Side-chain swaps in a minibinder against a CBS domain protein

The target is a CBS domain protein from Bacillota, possibly one domain of a longer chain.

Target sequence: MDIKEIMTTNIVSVPENTSLKDIAKKMSDTGVGSILVIENNALNGIITDRDIVTRGLASDKDINTLTACDVMTKNVITASINEDLDHVIDLMSDHQVKRIPIMDSNEVKGVVSLGDMSQTYILEDDAGEVLHDITEKSFNQ

Starting binder sequence: SEEEEEEEEEEEEEEEDDEDLERIAAELAKFGVGAEEILEAIRSLGFTPEEKREVRQFIKFFYVLARLDGGISPERMRREILAFIRERARRRQ

The two are predicted to dock like this:
């Protein structure tokens, strides 16, 4: 199975100066738990809903003054579109992440997610229940 | 000498074919999963190199799931891996 066959090309992102309120609204409107920070076609970071709580609401700063660049994780774990899917799976395991942005040079071409991969496999009922619980938790949290 | 060269090439090709099985065995060993039944199934079903890569990818993927859920027993992992292999074989029919 190839990265291009499994990746999602509909990328949900915001610019660096996007307010936390607008980021949360975009998460709600699109149903995602994480958003890429892309400026001038360059991937600058990633923001999870947990980051909004732990770095936004929990900070000493007025949440109304915070933007994407204030709360984003800058060292995003990524993979090249020219790499094998095995490498993407290794990254998910090694870094305990559920989503890997796929890069061609500095441009984001898509995202490989644990949920997208799970839809390509047929599992027995017990393993299927575990996968469903994990993927539902990811999308709701 | 030509016959000797042909025999060496055949042996090298057999070693290259087995490389995918060695990689599968290595992944199973990482997770404490007994390999014998799984490798036997792959050999008896005549999986292509691409199909063997898909089995390896599934094993890695399932390990990620097991870590996120707090662990799955090696016996359960072996059962699910065999089920995946049987399903892939069914698609060929």
């Amino acid at each position: 199975m190839d990265i291009k066959e499994i990746m999602t090309t509909n990328i949900v992102s915001v610019p660096e100066n996007t307010s936390l309120k607008d980021i949360a609204k975009k998460m709600s409107d699109t149903g995602v738990g994480s958003i890429l920070v892309i400026e001038n076609n360059a991937l600058n970071g990633i923001i999870t809903d947990r980051d909004i709580v732990t770095r936004g609401l929990a900070s000493d700063k007025d949440i109304n003054t915070l933007t994407a660049c204030d709360v984003m994780t800058k060292n995003v774990i990524t993979a090249s579109i020219n790499e094998d899917l095995d490498h993407v799976i290794d990254l998910m395991s090694d870094h305990q992440v559920k989503r890997i942005p796929i890069m061609d040079s500095n441009e984001v071409k898509g995202v490989v997610s644990l949920g997208d991969m799970s839809q390509t496999y047929i599992l027995e009922d017990d393993a299927g229940e575990v996968l469903h619980d994990i993927t539902e938790k990811s999308f709701n949290q | 000498s030509e016959e000797e060269e042909e025999e060496e090439e055949e042996e090298e090709e057999e070693e290259e074919d087995d490389e995918d099985l060695e990689r599968i065995a290595a992944e199973l060993a990482k997770f404490g999963v007994g390999a014998e039944e799984i490798l036997e199934a792959i050999r008896s079903l005549g999986f292509t190199p691409e199909e063997k890569r898909e089995v390896r990818q599934f094993i890695k993927f399932f390990y990620v799931l097991a870590r996120l859920d707090g662990g799955i027993s090696p016996e359960r992992m072996r059962r699910e891996i065999l089920a995946f292999i049987r399903e892939r074989a069914r698609r060929r029919q």

All structures and binding outcomes here are computed predictions, and none has been measured experimentally.

1. Tyrosine in place of Lys60, in the binder's third helix, is predicted to be damaging. The lysine forms salt bridges with the target's Asp86 and Asp90 and lies against its Ile89, whereas the variant cannot be placed reliably on the target. A bulky, neutral ring probably suits this acidic patch poorly. The starting sequence remains the working design.

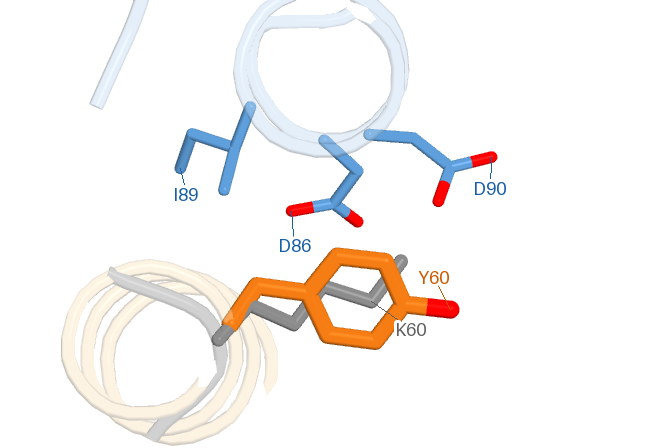
Tyrosine (orange) in place of the binder's Lys60 (gray), with the target's Asp86, Ile89 and Asp90 in blue. The close-ups each come from a single predicted structure, whose polar contacts are dashed; the description keeps to bonds found in a majority of the models.

2. Valine in place of Arg91, in the binder's fourth helix, is predicted to be tolerated, with no appreciable change. The arginine only grazes the target's Ile122 and the valine makes no lasting contact, so there seems little to lose at this stage. The swap is not kept.

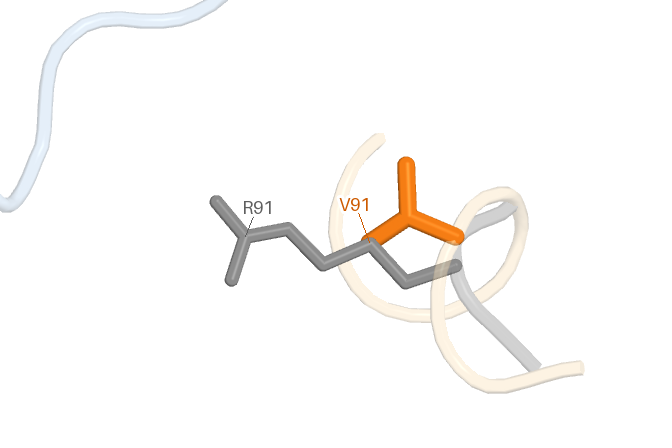
Valine in place of Arg91, with the old binder overlaid on the new pose and no target residue near enough to draw.

3. Together, threonine in place of Lys60 and methionine in place of Glu80 are predicted to be severely damaging. The binder loses any dependable pose, and with it the lysine's salt bridges and the fourth-helix glutamate's contact with the target's Ala127. Trial 1 makes the lysine a suspect, but the effects cannot be separated. Both swaps are dropped.

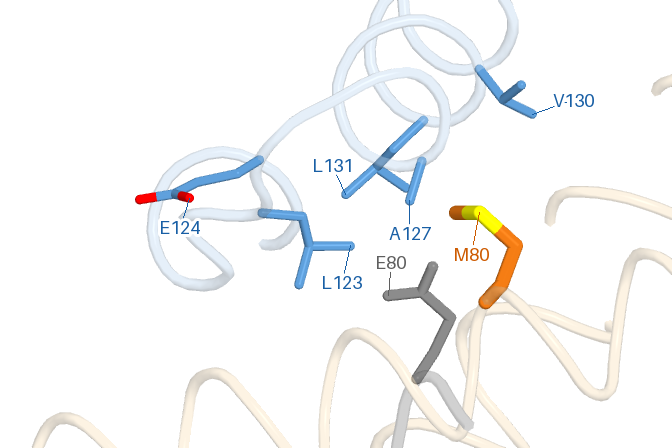
Methionine in place of Glu80, near the target's Ala127, Val130 and Leu131.

4. Lysine in place of Arg53, with leucine in place of Glu87, is predicted to be advantageous. In the third helix, the lysine pairs with the target's Asp84, where the arginine had no stable partner. In the fourth, the glutamate only brushed the target's Ile122, while the leucine rests against its Asp125 and Asp126. The binder's Arg88 and Arg91 also gain salt bridges to the target's Glu124. Removing a negative charge beside this acidic stretch may help, though neither swap is isolated. Both enter the working design.

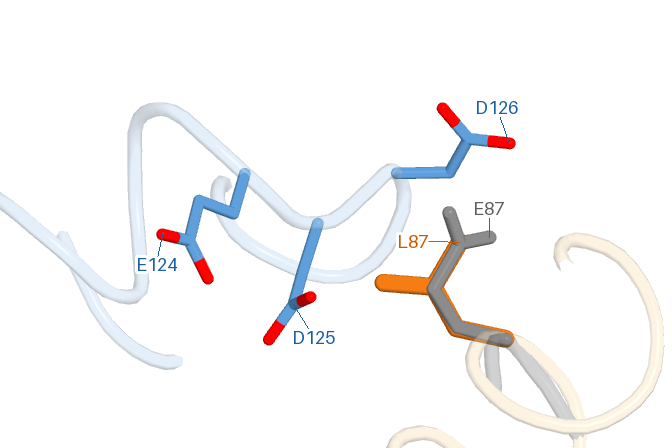
Leucine in place of Glu87, with the old binder overlaid on the new pose, beside the target's Glu124, Asp125 and Asp126.

5. Arginine in place of Lys60 is predicted to be severely damaging. The lysine bridges the target's Asp86 and Asp90, but the variant finds no reliable pose despite keeping the charge. The site may therefore need lysine's slender shape and compact amino group as well. The lysine stays.

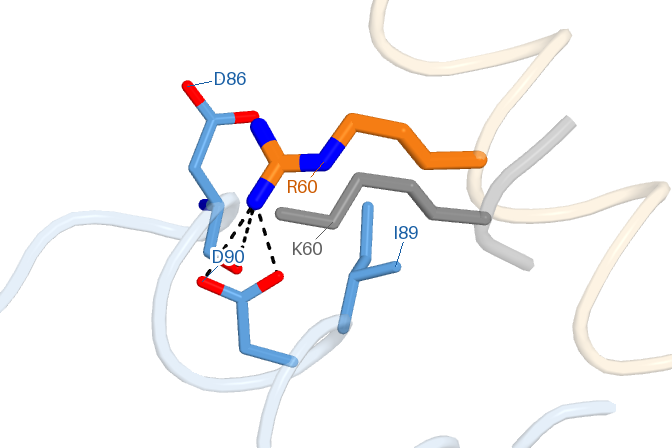
Arginine in place of Lys60, near the target's Asp86, Ile89 and Asp90.

6. The combination of serine in place of Leu68 and glutamate in place of Arg76 is predicted to be highly damaging. The third-helix leucine sits against the target's Gln96, Lys98 and Leu114, and the fourth-helix arginine against its Ile134. Afterwards, the binder's placement is uncertain. Loss of the leucine's nonpolar bulk is a plausible cause, although the charge reversal could contribute. Neither swap is kept.

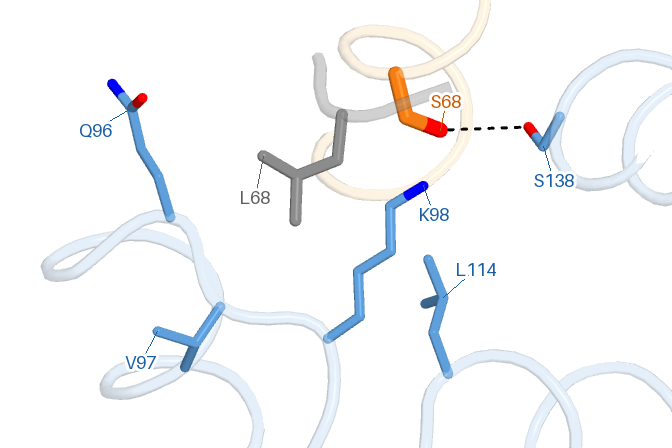
Serine in place of Leu68, near the target's Gln96, Val97, Lys98 and Leu114.

7. Arginine in place of Leu87 is predicted to be strongly advantageous. It keeps the leucine's contact with the target's Asp126 and adds a salt bridge to its Asp125 and a hydrogen bond to its Ala127 backbone. A long, positive hydrogen-bond donor appears well matched to this acidic loop. The binder's Glu80 also gains hydrogen bonds to the target backbone at Gly128 and Val130. Although the salt bridges gained in trial 4 disappear, Arg87 joins the working design.

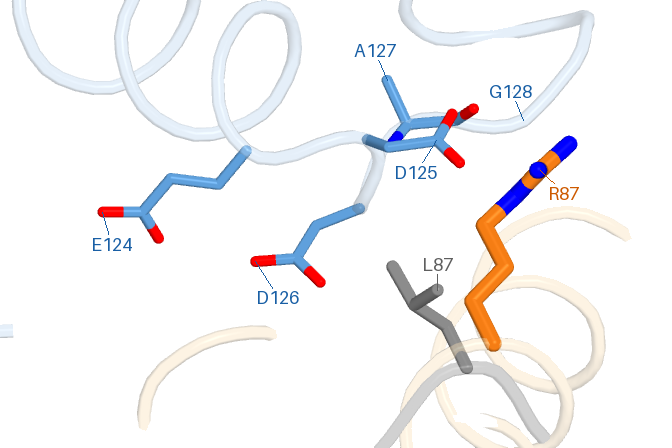
Arginine in place of Leu87, alongside the target's Asp125, Asp126 and Ala127.

8. Lysine in place of Glu27, together with lysine in place of Arg91, is predicted to be damaging. Position 27, in the first helix, goes from no regular contact to grazing the target's Ser93. Arg91 by now bonds to the target backbone at Glu124 and Asp125 and pairs with its Asp126, and the lysine retains only the Glu124 bond. The binder's Glu80 also loses backbone bonds. Arginine's broader bonding group may matter here, but it is not tested alone. Both swaps are discarded.

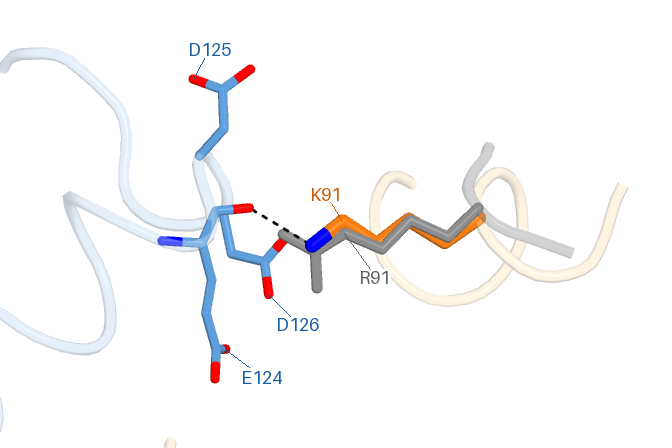
Lysine in place of Arg91, near the target's Glu124, Asp125 and Asp126.

9. For isoleucine in place of Gln57, in the third helix, the predicted effect is severely damaging. The glutamine rests on the target's Leu85 and hydrogen-bonds to its Asp86. Isoleucine cannot make that bond and only skims the surface, while the binder's Phe61 and Phe62 lose contact with the target's Leu131 and Val130, respectively. The glutamine may help to seat the helix, and it is retained.

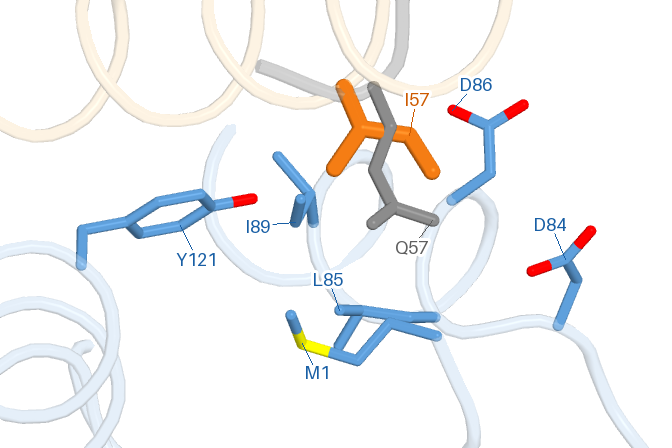
Isoleucine in place of Gln57, near the target's Leu85, Asp86, Ile89 and Tyr121.

10. Leucine in place of Val64 and tyrosine in place of Arg87 are jointly predicted to be highly damaging. The third-helix leucine touches the same target residues as the valine: Met92, Ser93 and Leu114. The tyrosine keeps none of the arginine's hold on the acidic loop, and the binder shifts. That loss fits trial 7, although extra bulk at position 64 may also count. The working design is unchanged.

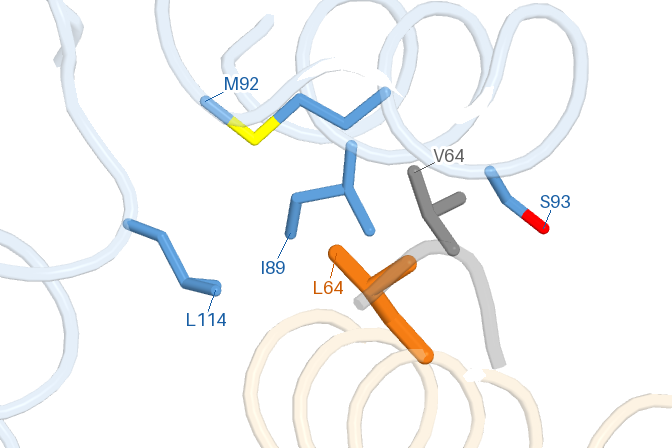
Leucine in place of Val64, facing the target's Met92, Ser93 and Leu114.

11. Methionine in place of Ile59, in the third helix, is predicted to be severely damaging. Neither side chain contacts the target consistently, so direct contacts do not explain the result. The pose moves, and the binder's Phe61, Phe62 and Val64 lose some packing, perhaps through a change within the binder's own fold. The isoleucine stays.

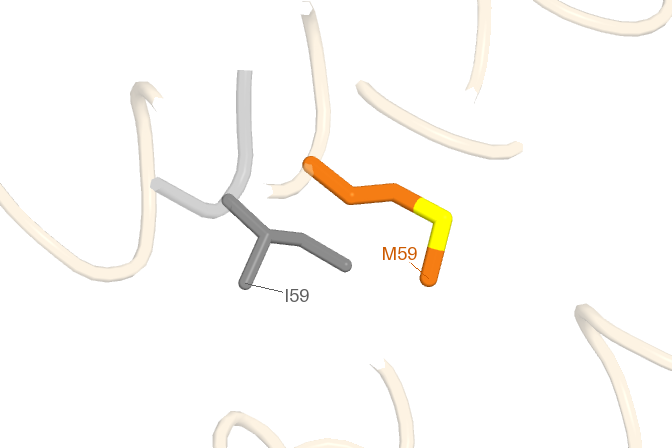
Methionine in place of Ile59, with no target residue close enough to show.

12. Arginine in place of Glu80, combined with glutamine in place of Phe84, is predicted to be very damaging. The glutamate accepts hydrogen bonds from the target backbone at Gly128, Val130 and Leu131, while arginine, a donor, only brushes Val130. The fourth-helix phenylalanine lies against the target's Tyr121 and Asp126, whereas the glutamine meets its Asp125 instead. Either loss could be responsible, and neither swap is adopted.

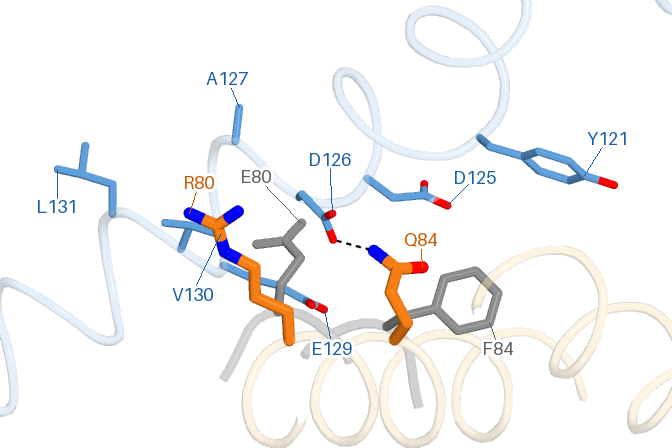
Arginine in place of Glu80 and glutamine in place of Phe84, near the target's Tyr121, Asp126, Val130 and Leu131.

13. With aspartate in place of Gln57 and methionine in place of Lys60, the change is predicted to be severely damaging. The aspartate loses the bond to the target's Asp86 and just reaches its Tyr121. The methionine exchanges a salt bridge with the target's Asp90 for contact with its Met1 and Ile6, and the binder is displaced. Both swaps make the binder more negative opposite an acidic patch, which probably works against it. They are dropped.

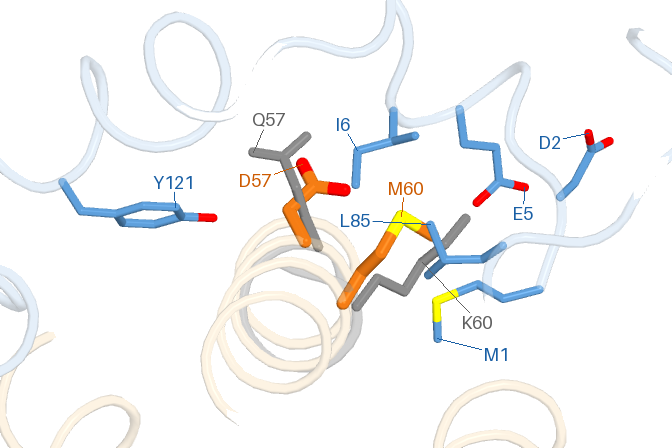
Aspartate in place of Gln57 and methionine in place of Lys60, with the old binder overlaid on the new pose, near the target's Met1, Ile6 and Tyr121.

14. Threonine in place of Gln57, with alanine in place of Glu80, is predicted to be highly damaging. The threonine preserves the hydrogen bond to the target's Asp86 but not the contact with its Leu85. The alanine forfeits the glutamate's backbone bonds and only grazes the target's Val130 and Ile134. This seems the greater loss, though the pairing leaves it unproven. Neither is carried forward.

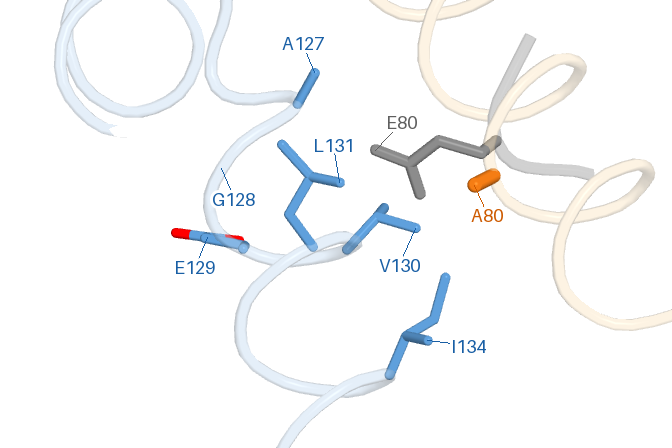
Alanine in place of Glu80, beside the target's Gly128, Val130, Leu131 and Ile134.

15. Alanine in place of Val64 and glutamate in place of Asp69, both in the third helix, are predicted to be advantageous. The alanine keeps only Ser93 among the valine's target contacts. Where the aspartate hardly reached the target's Ile134, the longer glutamate packs against it, pairs with the target's Lys98 and hydrogen-bonds to its Ser138. The binder's Phe58 and Tyr63 also gain contacts. Added reach, a closer fit allowed by alanine, or both may explain the gain. The pair enters the working design.

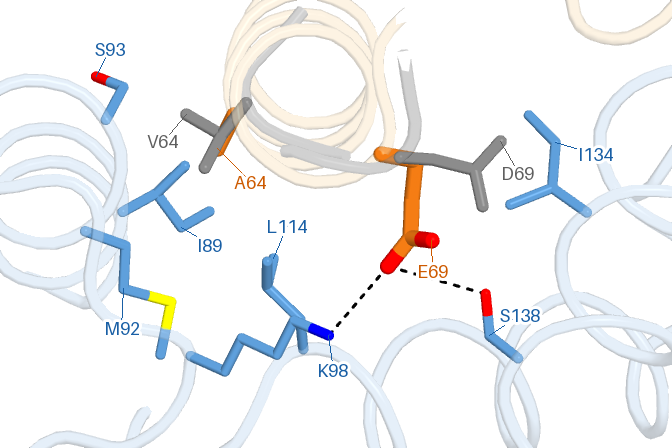
Alanine in place of Val64 and glutamate in place of Asp69, with the target's Ser93, Lys98, Ile134 and Ser138.

16. Leucine in place of Lys53, alongside glycine in place of Glu80, is predicted to be damaging. The lysine, again paired with the target's Asp84 in the working design, gives way to a side chain that only skims its Asp86. The glycine loses the glutamate's bonds to the target backbone and may also loosen its own helix. Their shares cannot be told apart, and both swaps are discarded.

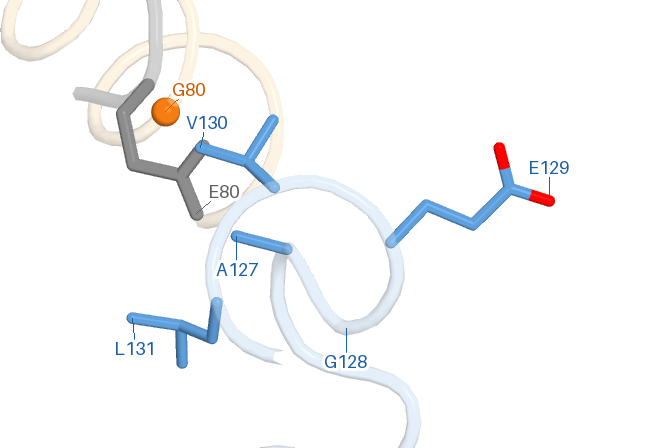
Glycine in place of Glu80, near the target's Ala127, Gly128, Val130 and Leu131.

17. Isoleucine in place of Gln57, now on the updated working design, is predicted to be damaging. The glutamine hydrogen-bonds to the target's Asp86 and Met1 backbone, and the isoleucine makes only glancing contacts. The binder's Phe58, Phe62 and Ala64 also lose packing. As in trial 9, the missing polar group is a likely cause, and the glutamine stays.

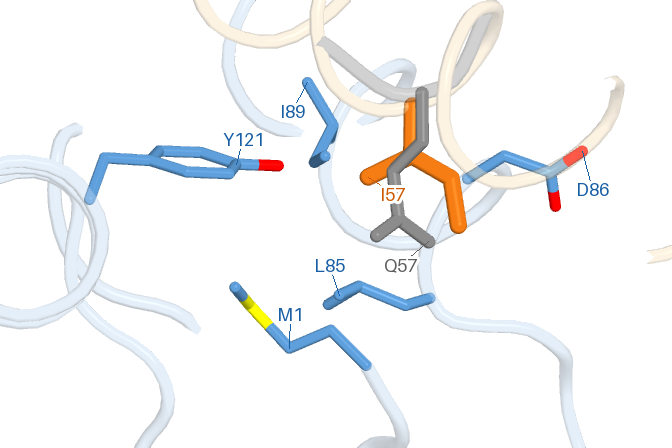
Isoleucine in place of Gln57, beside the target's Met1, Leu85 and Asp86.

18. Isoleucine in place of Gln57, with glutamate in place of Arg76, is predicted to be tolerated, leaving the design about level. The isoleucine again lacks the glutamine's hydrogen bonds. The glutamate still touches the target's Val130 but gives up the salt bridge to its Asp133, while the binder's Arg88 gains one with the target's Glu124. Comparison with trial 17 suggests that Glu76 offsets the isoleucine's cost, though its own contacts do not show how. Neither swap is kept.

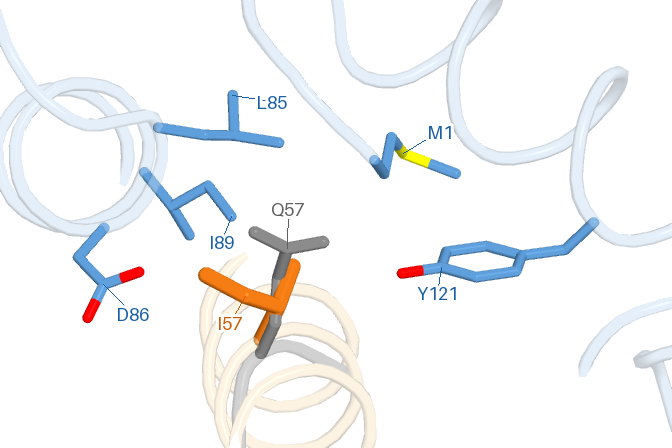
Isoleucine in place of Gln57, with the target's Met1, Asp86, Ile89 and Tyr121.

The best design overall is that of trial 15, which carries the new residues Lys53, Ala64, Glu69 and Arg87. It is predicted to bind far better than the starting design, with a confidently modelled interface.

Final binder sequence: SEEEEEEEEEEEEEEEDDEDLERIAAELAKFGVGAEEILEAIRSLGFTPEEKKEVRQFIKFFYALARLEGGISPERMRREILAFIRRRARRRQ

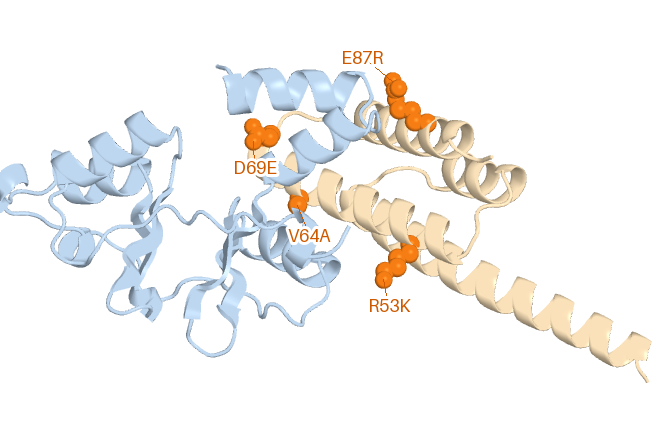
The final complex, with the target in pale blue, the binder in pale orange and the side chains that differ from the start as orange spheres.

Against this target, the predictions favor a nonpolar center bordered by well-matched polar groups. The binder's Phe58, Phe61, Phe62, Leu65, Leu68 and Phe84 cover a target surface that includes Leu114, Met117, Tyr121, Val130, Leu131 and Ile134, although none of them is varied alone. The best-supported polar choices are Arg87 at the target's Asp125 to Ala127 loop, Lys60 at its Asp86 and Asp90, and Gln57 as a hydrogen-bond donor to its Asp86. Paired swaps give weaker support to Glu80 against the target backbone at Gly128, Val130 and Leu131, Arg91 at the acidic loop, Lys53 near the target's Asp84, and a small residue at position 64 combined with Glu69 reaching the target's Lys98 and Ser138.

The predictions disfavor replacing the binder's Lys60, even with arginine, removing the carboxylate at position 80, or leaving position 87 without its positive charge. They also caution against isoleucine alone at position 57 and methionine at position 59, a site that matters despite having no steady contact with the target.